Mutating a nanobody against a DUF7668 domain-containing protein

The target is a DUF7668 domain-containing protein from Spirosomataceae: MEKNKIEITVKYLLKLIINHQFDLIFENNLYKKISKEDFEEEVLTHPGKLTMPPIYQLNNLDFYETNFDNQVWVDVPLWFDHKESDLTLSCLIYNVNEEEYKYSIEDIHVL

The starting nanobody, numbered sequentially rather than by an antibody scheme: EVQLVESGGGVVQPGGSLRLSCVASRIDLSLLIMAWYRQTPGNQRDWLATIEDDGSADYADSVKGRFTVSRDNAKNTVYLQMNSLRPEDTALYYCRDFFAFYWGQGTLVTVSS

The two are predicted to dock like this:
Amino acid sequence: MEKNKIEITVKYLLKLIINHQFDLIFENNLYKKISKEDFEEEVLTHPGKLTMPPIYQLNNLDFYETNFDNQVWVDVPLWFDHKESDLTLSCLIYNVNEEEYKYSIEDIHVL
Amino acid sequence: EVQLVESGGGVVQPGGSLRLSCVASRIDLSLLIMAWYRQTPGNQRDWLATIEDDGSADYADSVKGRFTVSRDNAKNTVYLQMNSLRPEDTALYYCRDFFAFYWGQGTLVTVSS
Repeated sequence: MEKNKIEITVKYLLKLIINHQFDLIFENNLYKKISKEDFEEEVLTHPGKLTMPPIYQLNNLDFYETNFDNQVWVDVPLWFDHKESDLTLSCLIYNVNEEEYKYSIEDIHVL
Repeated sequence: EVQLVESGGGVVQPGGSLRLSCVASRIDLSLLIMAWYRQTPGNQRDWLATIEDDGSADYADSVKGRFTVSRDNAKNTVYLQMNSLRPEDTALYYCRDFFAFYWGQGTLVTVSS
């Protein structure tokens, strides 16, 4: 897996979340570890408006190896009103091939 | 309910040009990283080009310099400009988003001498 492709995958997932595309996100969510309704509630009830993290955050995400070489666990701090929050998105990013990257939303929690 | 519809395919002579279009419905294309693929009979789909939301593009070596991907977010459309076409470019051409949420039916390009 390439670091830049993982980062693009996370950036795109965040863009969909910011634009409230929850139906689309969860129709394609691999492991169904959190319901769409619970995820939506956590994001939408948090004070402030969800905004894209700055580029330095996107370039410095915490990656964790799993038991699979084509998969990584990523913890993504969510930002509201251009400020980093304590709300964290945990997701799996995996590749089907060199050019095809996918995701699973695993958790959303306060650190 | 979300659809991607490709168009602009046809028959063209070697050395010719075609412009393919991909129109999205019921989703804002500006939210999507978009890509073009093609498939020949008996083969897997080949990646051709990707275009990000900021307009940054990347190409497969086989088409670099001949094909150009672009987007017009106001028309909810992505384009593939294909120049200097060769018989080996004959294929069914698809657009799709980065996550492959949806597939279109494709548009057929035939390059024949």

All structures and binding outcomes here are computed predictions, and none has been checked by experiment.

What does the mutation R96Y, in the binder's CDR3, do to the starting design? Result: It is predicted to diminish binding sharply. Arg96 forms a salt bridge with the target's Glu100, which an uncharged tyrosine cannot reproduce. The variant has no reliable placement on the target, so the lost charge is only a plausible cause. The starting design remains the running best.

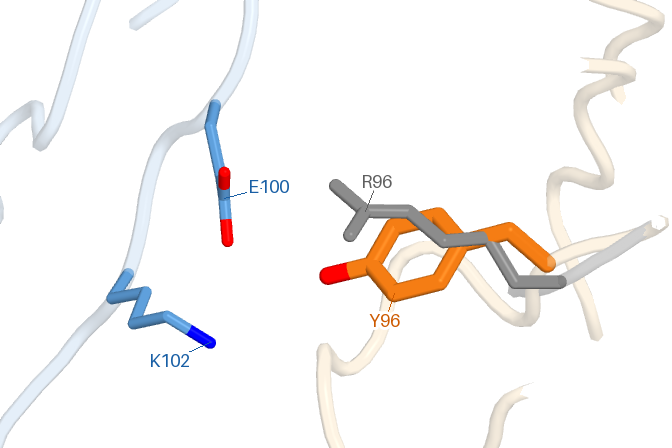
R96Y, laid onto the earlier pose, near target Glu100 and Lys102, with the old side chain gray, the new one orange and target residues blue. Here and below, any dashes link polar atoms that lie close in one sampled model; only those that persist from model to model count as bonds in the text.

How does L31A/A100V, spanning CDR1 and CDR3, fare? Result: Computed binding goes down. Leu31 rests against the target's Asn19 and Gln21, while Ala100 only grazes its Glu100 and Lys102. One side chain shrinks and the other grows, but the variant's pose is uncertain and the two effects cannot be separated.

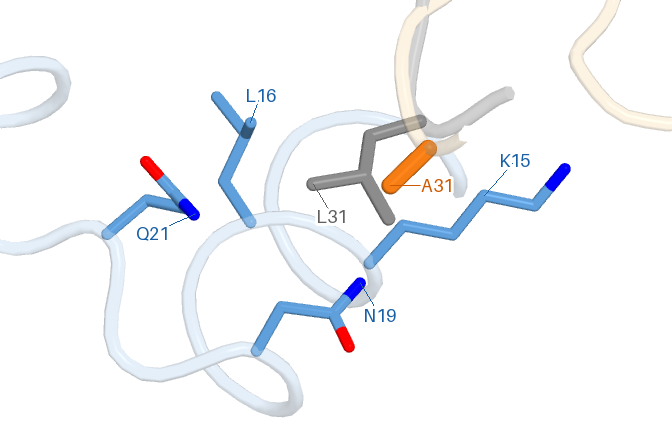
L31A with target Lys15, Leu16, Asn19 and Gln21.

What follows from F99G in CDR3? Result: The variant is predicted to bind more weakly. Phe99 lies among the target's Thr9, Tyr12, Leu13, Leu16, Tyr101 and Tyr103, and its backbone hydrogen-bonds to target Lys102. Glycine removes the ring and loosens the loop, which may be why no dependable pose emerges.

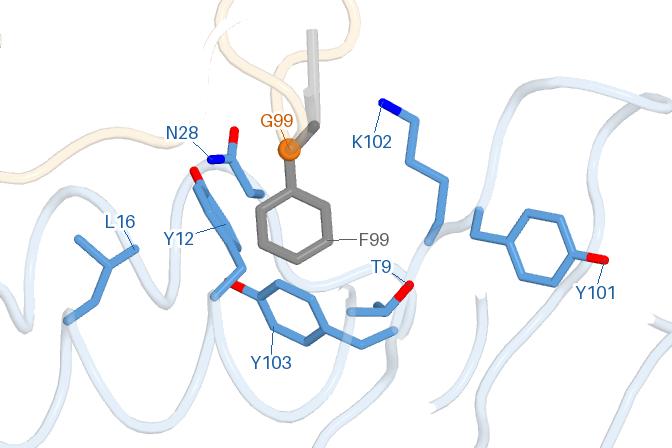
F99G with target residues including Tyr12, Leu16 and Tyr103.

And I33V, which takes one carbon out of CDR1? Result: It is expected to enhance affinity. Valine keeps isoleucine's contact with the target's Tyr12, and the binder's Glu52 now packs against that tyrosine and hydrogen-bonds to it. The smaller side chain may let the surfaces settle together. This becomes the running best.

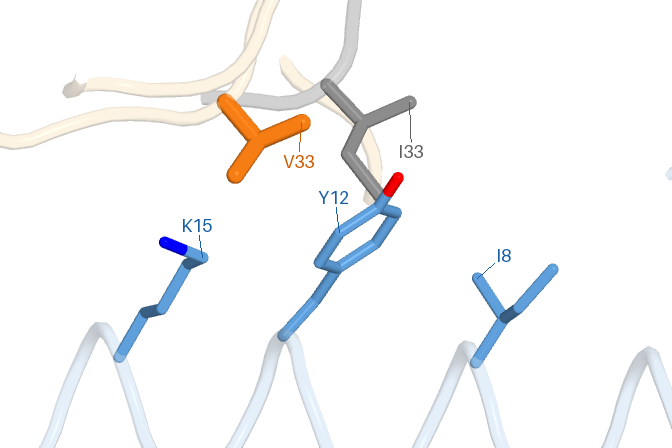
I33V with target Ile8, Tyr12 and Lys15.

With Val33 in place, what does D53T do in CDR2? Result: It is predicted to be deleterious. Asp53 makes a salt bridge with the target's Lys15 and a hydrogen bond to its Asn19, whereas threonine merely touches Lys15. The binder's Glu52 also loses its bonds to target Tyr12 and Lys15. This lysine seems to favor a negatively charged partner.

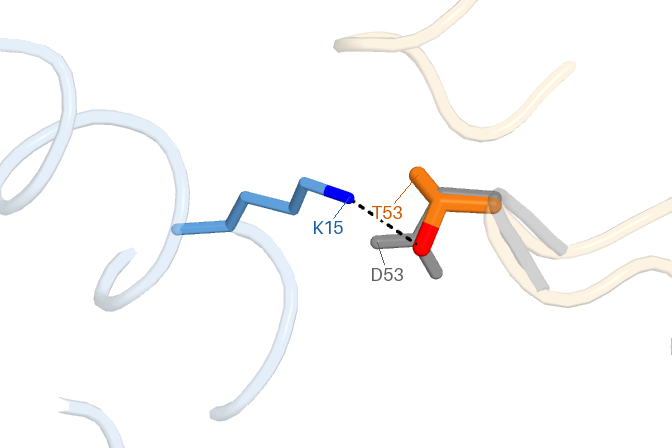
D53T beside target Lys15, with the old binder laid onto the new pose.

What happens with F98A/A100K, both in CDR3? Result: Computed binding falls steeply, and the complex cannot be modelled with confidence. Alanine gives up the ring that Phe98 lays against the target's Thr9 and Tyr12. The new lysine brings bulk and charge where Ala100 brushes target Glu100 and Lys102. Either could be responsible.

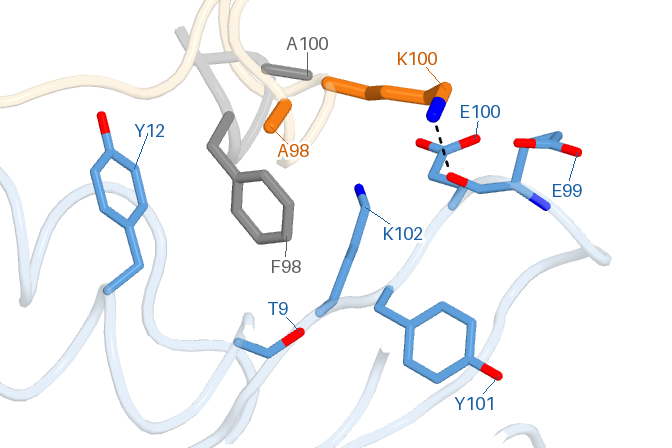
F98A/A100K with target residues including Thr9, Tyr12, Glu100 and Lys102.

How does the design take Y102L, at the end of CDR3? Result: It is expected to reduce affinity greatly. The binder's Tyr102 leans on the target's Leu24, and the leucine variant finds no convincing pose. That modest contact hardly explains so large a drop; the ring may also support the loop.

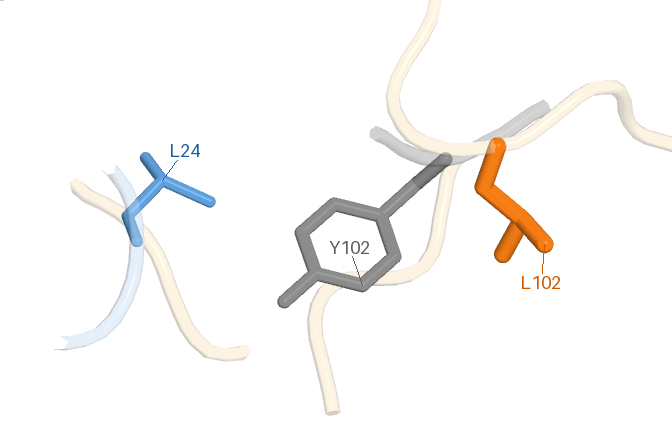
Y102L beside target Leu24.

What about its neighbor, with F101I? Result: This design is predicted to bind more weakly. Phe101 spans the target's Leu16, Leu24, Asn28 and Tyr103, but isoleucine reaches only its Leu30. The binder shifts, bringing Arg96 near the like-charged target Lys102 and costing Glu52 its salt bridges. A broad ring appears to fit here better than a branched chain.

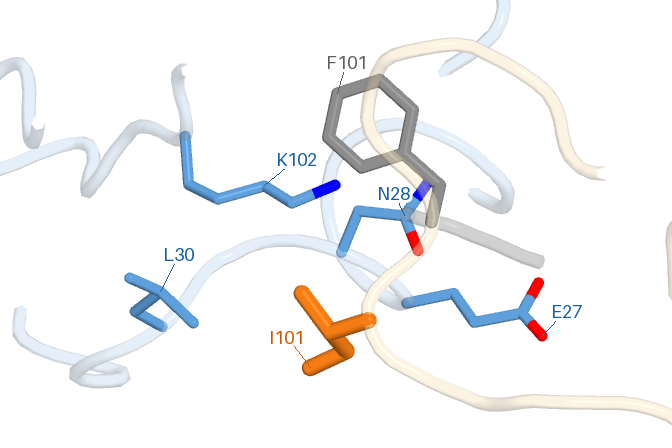
F101I with target Glu27, Asn28, Leu30 and Lys102, the old binder laid onto the new pose.

What does F98W, one aromatic for another, bring to CDR3? Result: It is predicted to boost binding. Phenylalanine touches the target's Thr9 and Tyr12; tryptophan covers Lys5, Ile8, Tyr12 and Tyr101 and hydrogen-bonds to Thr9. The binder's Tyr37 and Asp58 also gain hydrogen bonds, though Glu52 leaves target Tyr12. The wider coverage probably helps, and Trp98 joins Val33 in the running best.

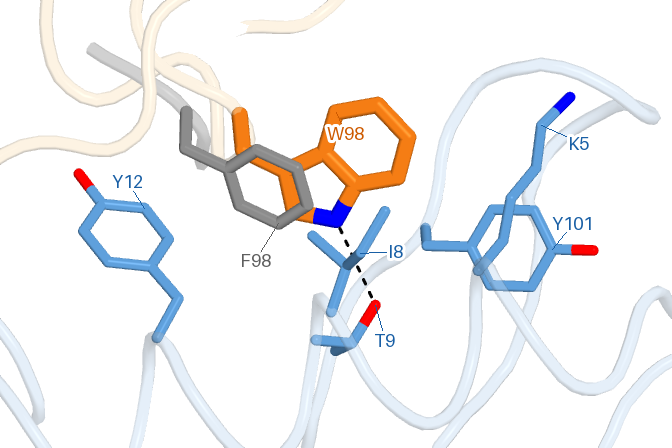
F98W with target Lys5, Ile8, Thr9, Tyr12 and Tyr101.

Where does V33A/F101D lead? Result: Computed binding drops a long way. Ala33 scarcely reaches the target's Tyr12. Asp101 abandons the patch around target Leu16 and Leu24, pairing with its Lys102 but sitting near its negative Glu100. The pose moves and framework contacts are lost. The new salt bridge does not compensate, though the blame cannot be divided between the mutations.

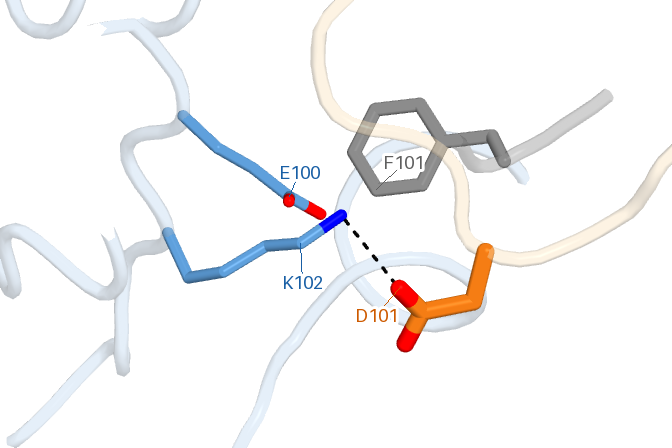
F101D with target Glu100 and Lys102, the old binder laid onto the new pose.

And F99D/Y102F, within CDR3? Result: The pair is predicted to be strongly deleterious, with no trustworthy pose. Aspartate puts a charge where Phe99 meets the target's Leu13, Leu16 and nearby tyrosines, while the binder's Tyr102, beside target Leu24, loses only a hydroxyl. Burying a charge is the likelier problem, but this trial does not isolate it.

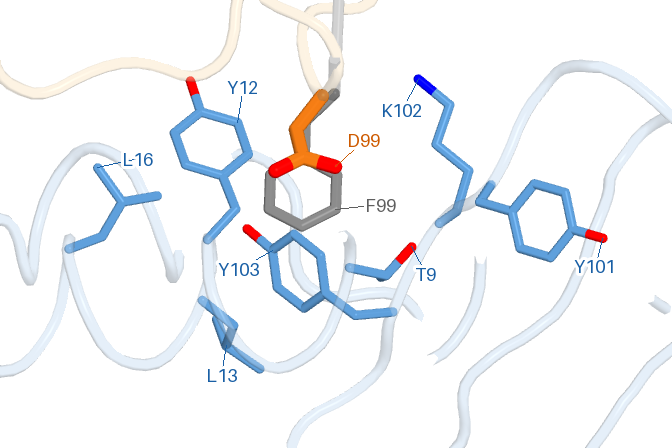
F99D, laid onto the earlier pose, with target residues including Tyr12, Leu13 and Leu16.

What does F99W do at the same position? Result: It is predicted to diminish binding severely. Tryptophan keeps most of phenylalanine's partners and the backbone bond to target Lys102, but misses target Leu16. The framework's Tyr37 and Trp47 lose their hydrogen bonds to target Glu99. Perhaps the larger ring seats poorly and displaces the rest of the binder.

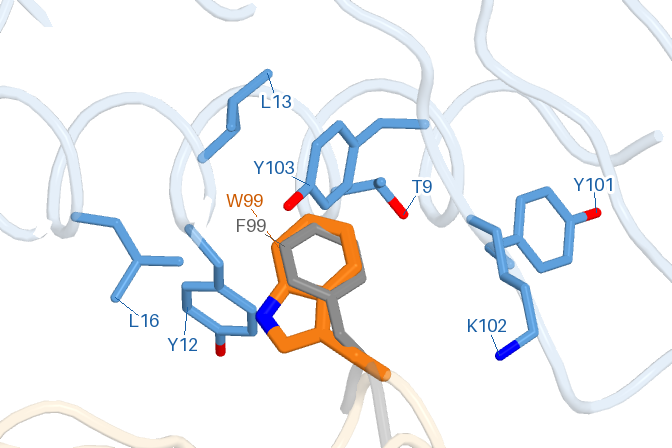
F99W with target residues including Leu13, Leu16 and Lys102.

How does tryptophan fare in CDR1, as L31W? Result: It is predicted to be neutral. Leu31 here touches the target's Asn19, and tryptophan adds Leu16 and Gln21, while the binder's Phe101 slips off target Tyr103. There seems to be room for bulk without any net reward, so the running best keeps leucine.

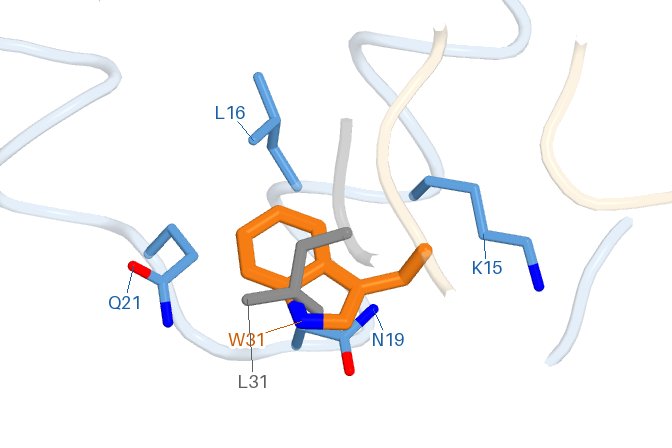
L31W with target Lys15, Leu16, Asn19 and Gln21.

What comes of L32I, which moves a branch in the next side chain? Result: Affinity is expected to fall. Both isomers lie against the target's Tyr12, so the contacts do not explain the difference. Branching closer to the backbone may suit this loop less well.

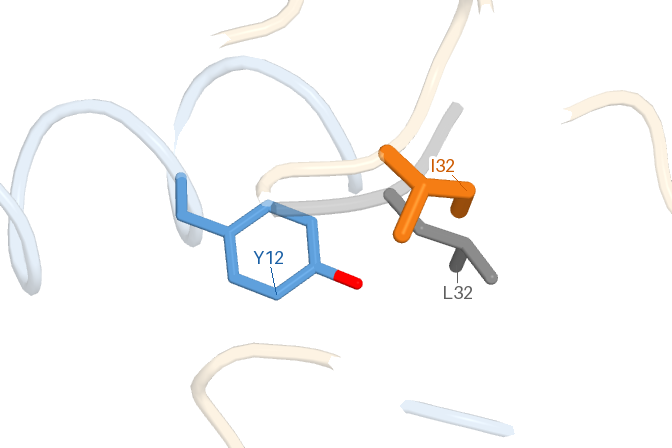
L32I beside target Tyr12.

What is the effect of E52Q in CDR2? Result: Computed binding stays about level. Glu52's salt bridge with the target's Lys11 gives way to glutamine packing against its Ile8. Elsewhere, the binder's Arg45 pairs with target Glu100, and Trp47 loses a backbone hydrogen bond. The charge at position 52 looks dispensable, but the mutation is not kept.

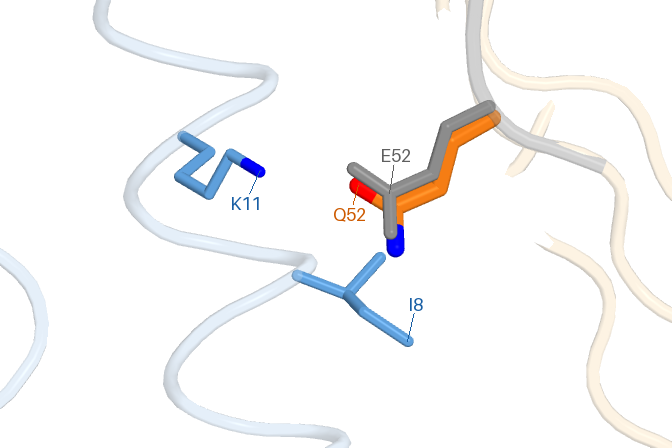
E52Q with target Ile8 and Lys11.

What does Y102L do now that Trp98 is present? Result: The variant is again predicted to bind more weakly, though less drastically. This time there is a pose to inspect: leucine makes no lasting contact where tyrosine reaches the target's Leu24, and the binder's Trp47 loses its bond to target Glu99. Leucine may lack the reach of the ring.

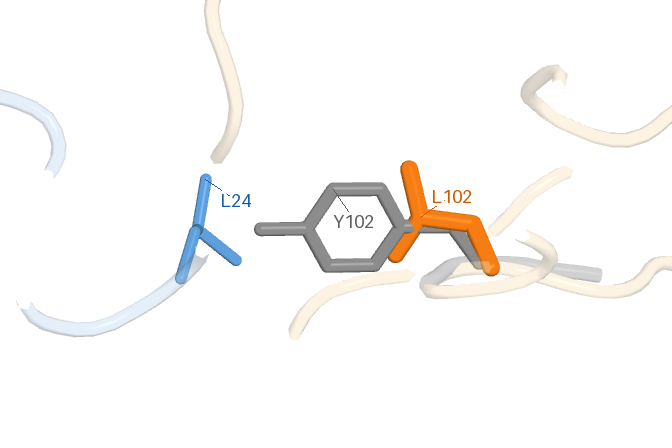
Y102L beside target Leu24, in the Trp98 design.

How does E52I/D58K, a double mutation in CDR2, turn out? Result: It is predicted to be beneficial. Ile52 meets the target's Ile8, a hydrophobic match, and the binder's Asp53 takes over the salt bridge to Lys11. Lys58 trades a hydrogen bond with target Asn4 for a salt bridge with Glu99, despite lying near the positive Lys5. The binder's Tyr102 also leaves target Leu24. Neither mutation can be credited alone, and both enter the running best.

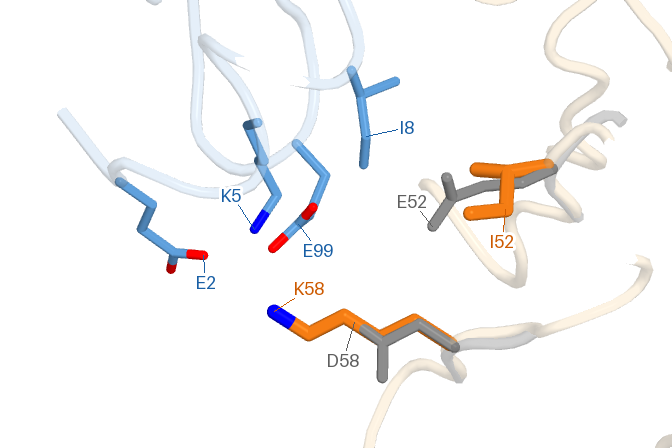
E52I/D58K with target Glu2, Lys5, Ile8 and Glu99, the old binder laid onto the new pose.

What does W98Y do on this background? Result: Computed binding goes up. Trp98 by now packs against the target's Lys5, Ile8, Glu99 and Tyr101 and hydrogen-bonds to the Glu99 backbone. Tyrosine gives up Lys5 and Ile8 but bonds to the backbones of both Glu99 and Glu100. That polar fit may outweigh the lost surface, and Tyr98 is carried forward.

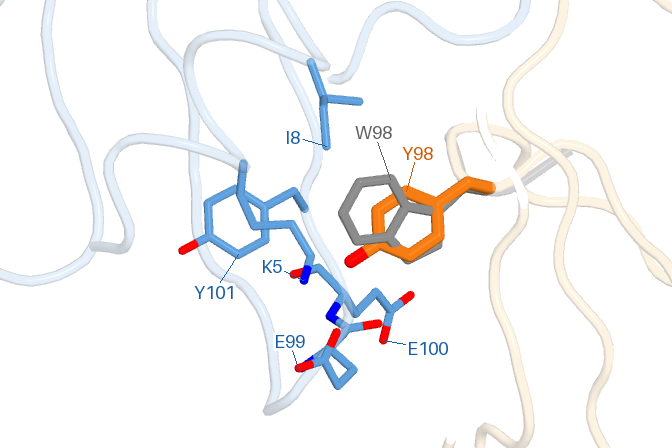
W98Y with target Lys5, Ile8, Glu99, Glu100 and Tyr101.

What happens with L31S in CDR1? Result: It is expected to reduce affinity. Leucine covers the target's Leu16 and Asn19, which serine only skims, and the binder's Ser30 loses its backbone hydrogen bond to target Lys15. Given that tryptophan is tolerated, this position seems to call for hydrophobic bulk.

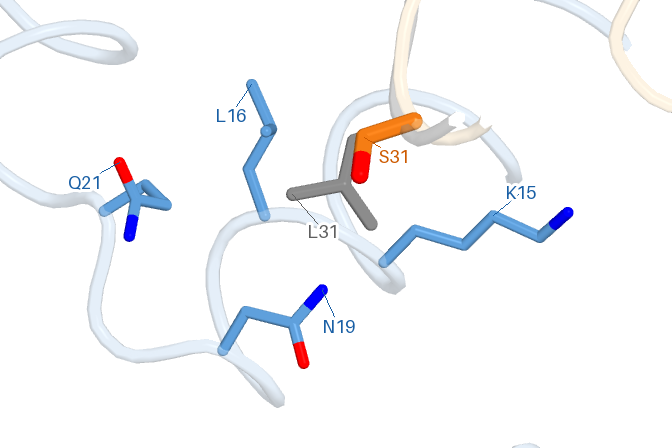
L31S with target Lys15, Leu16, Asn19 and Gln21.

The best design overall carries I33V/E52I/D58K/F98Y and is predicted to bind far more tightly than the start, with a confidently modelled interface: EVQLVESGGGVVQPGGSLRLSCVASRIDLSLLVMAWYRQTPGNQRDWLATIIDDGSAKYADSVKGRFTVSRDNAKNTVYLQMNSLRPEDTALYYCRDYFAFYWGQGTLVTVSS

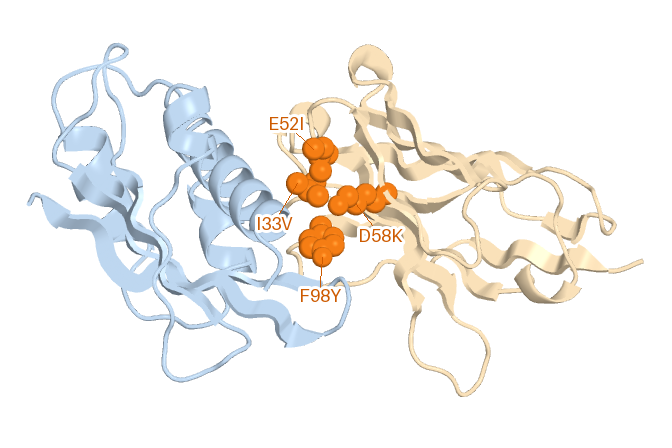
The final complex, with the target pale blue, the binder pale orange and side chains that differ from the start as orange spheres.

So what does this target want? The predictions favor an aromatic CDR3. Phenylalanine at binder position 99 sits against the target's Thr9, Tyr12, Tyr101 and Tyr103, with a backbone bond to Lys102. Position 98 does best with a ring that can also hydrogen-bond, finally tyrosine. Phe101 and Tyr102 are worth keeping, although Tyr102 ends without a steady target contact.

Around that core, the predictions favor the binder's Val33 and Ile52 against target Ile8, Leu32 unchanged, a sizeable hydrophobic residue at 31 by target Leu16, and Asp53 opposite target Lys15. Lys58 is supported only together with Ile52, and its salt bridge is absent from the final model. Arg96 is preferred to tyrosine, though that test comes from the starting design and its salt bridge does not persist either.

What the predictions argue against is shrinking or enlarging the ring at 99, replacing the CDR3 aromatics with aliphatic or acidic side chains, putting a small residue at 31, and removing the negative charge at 53.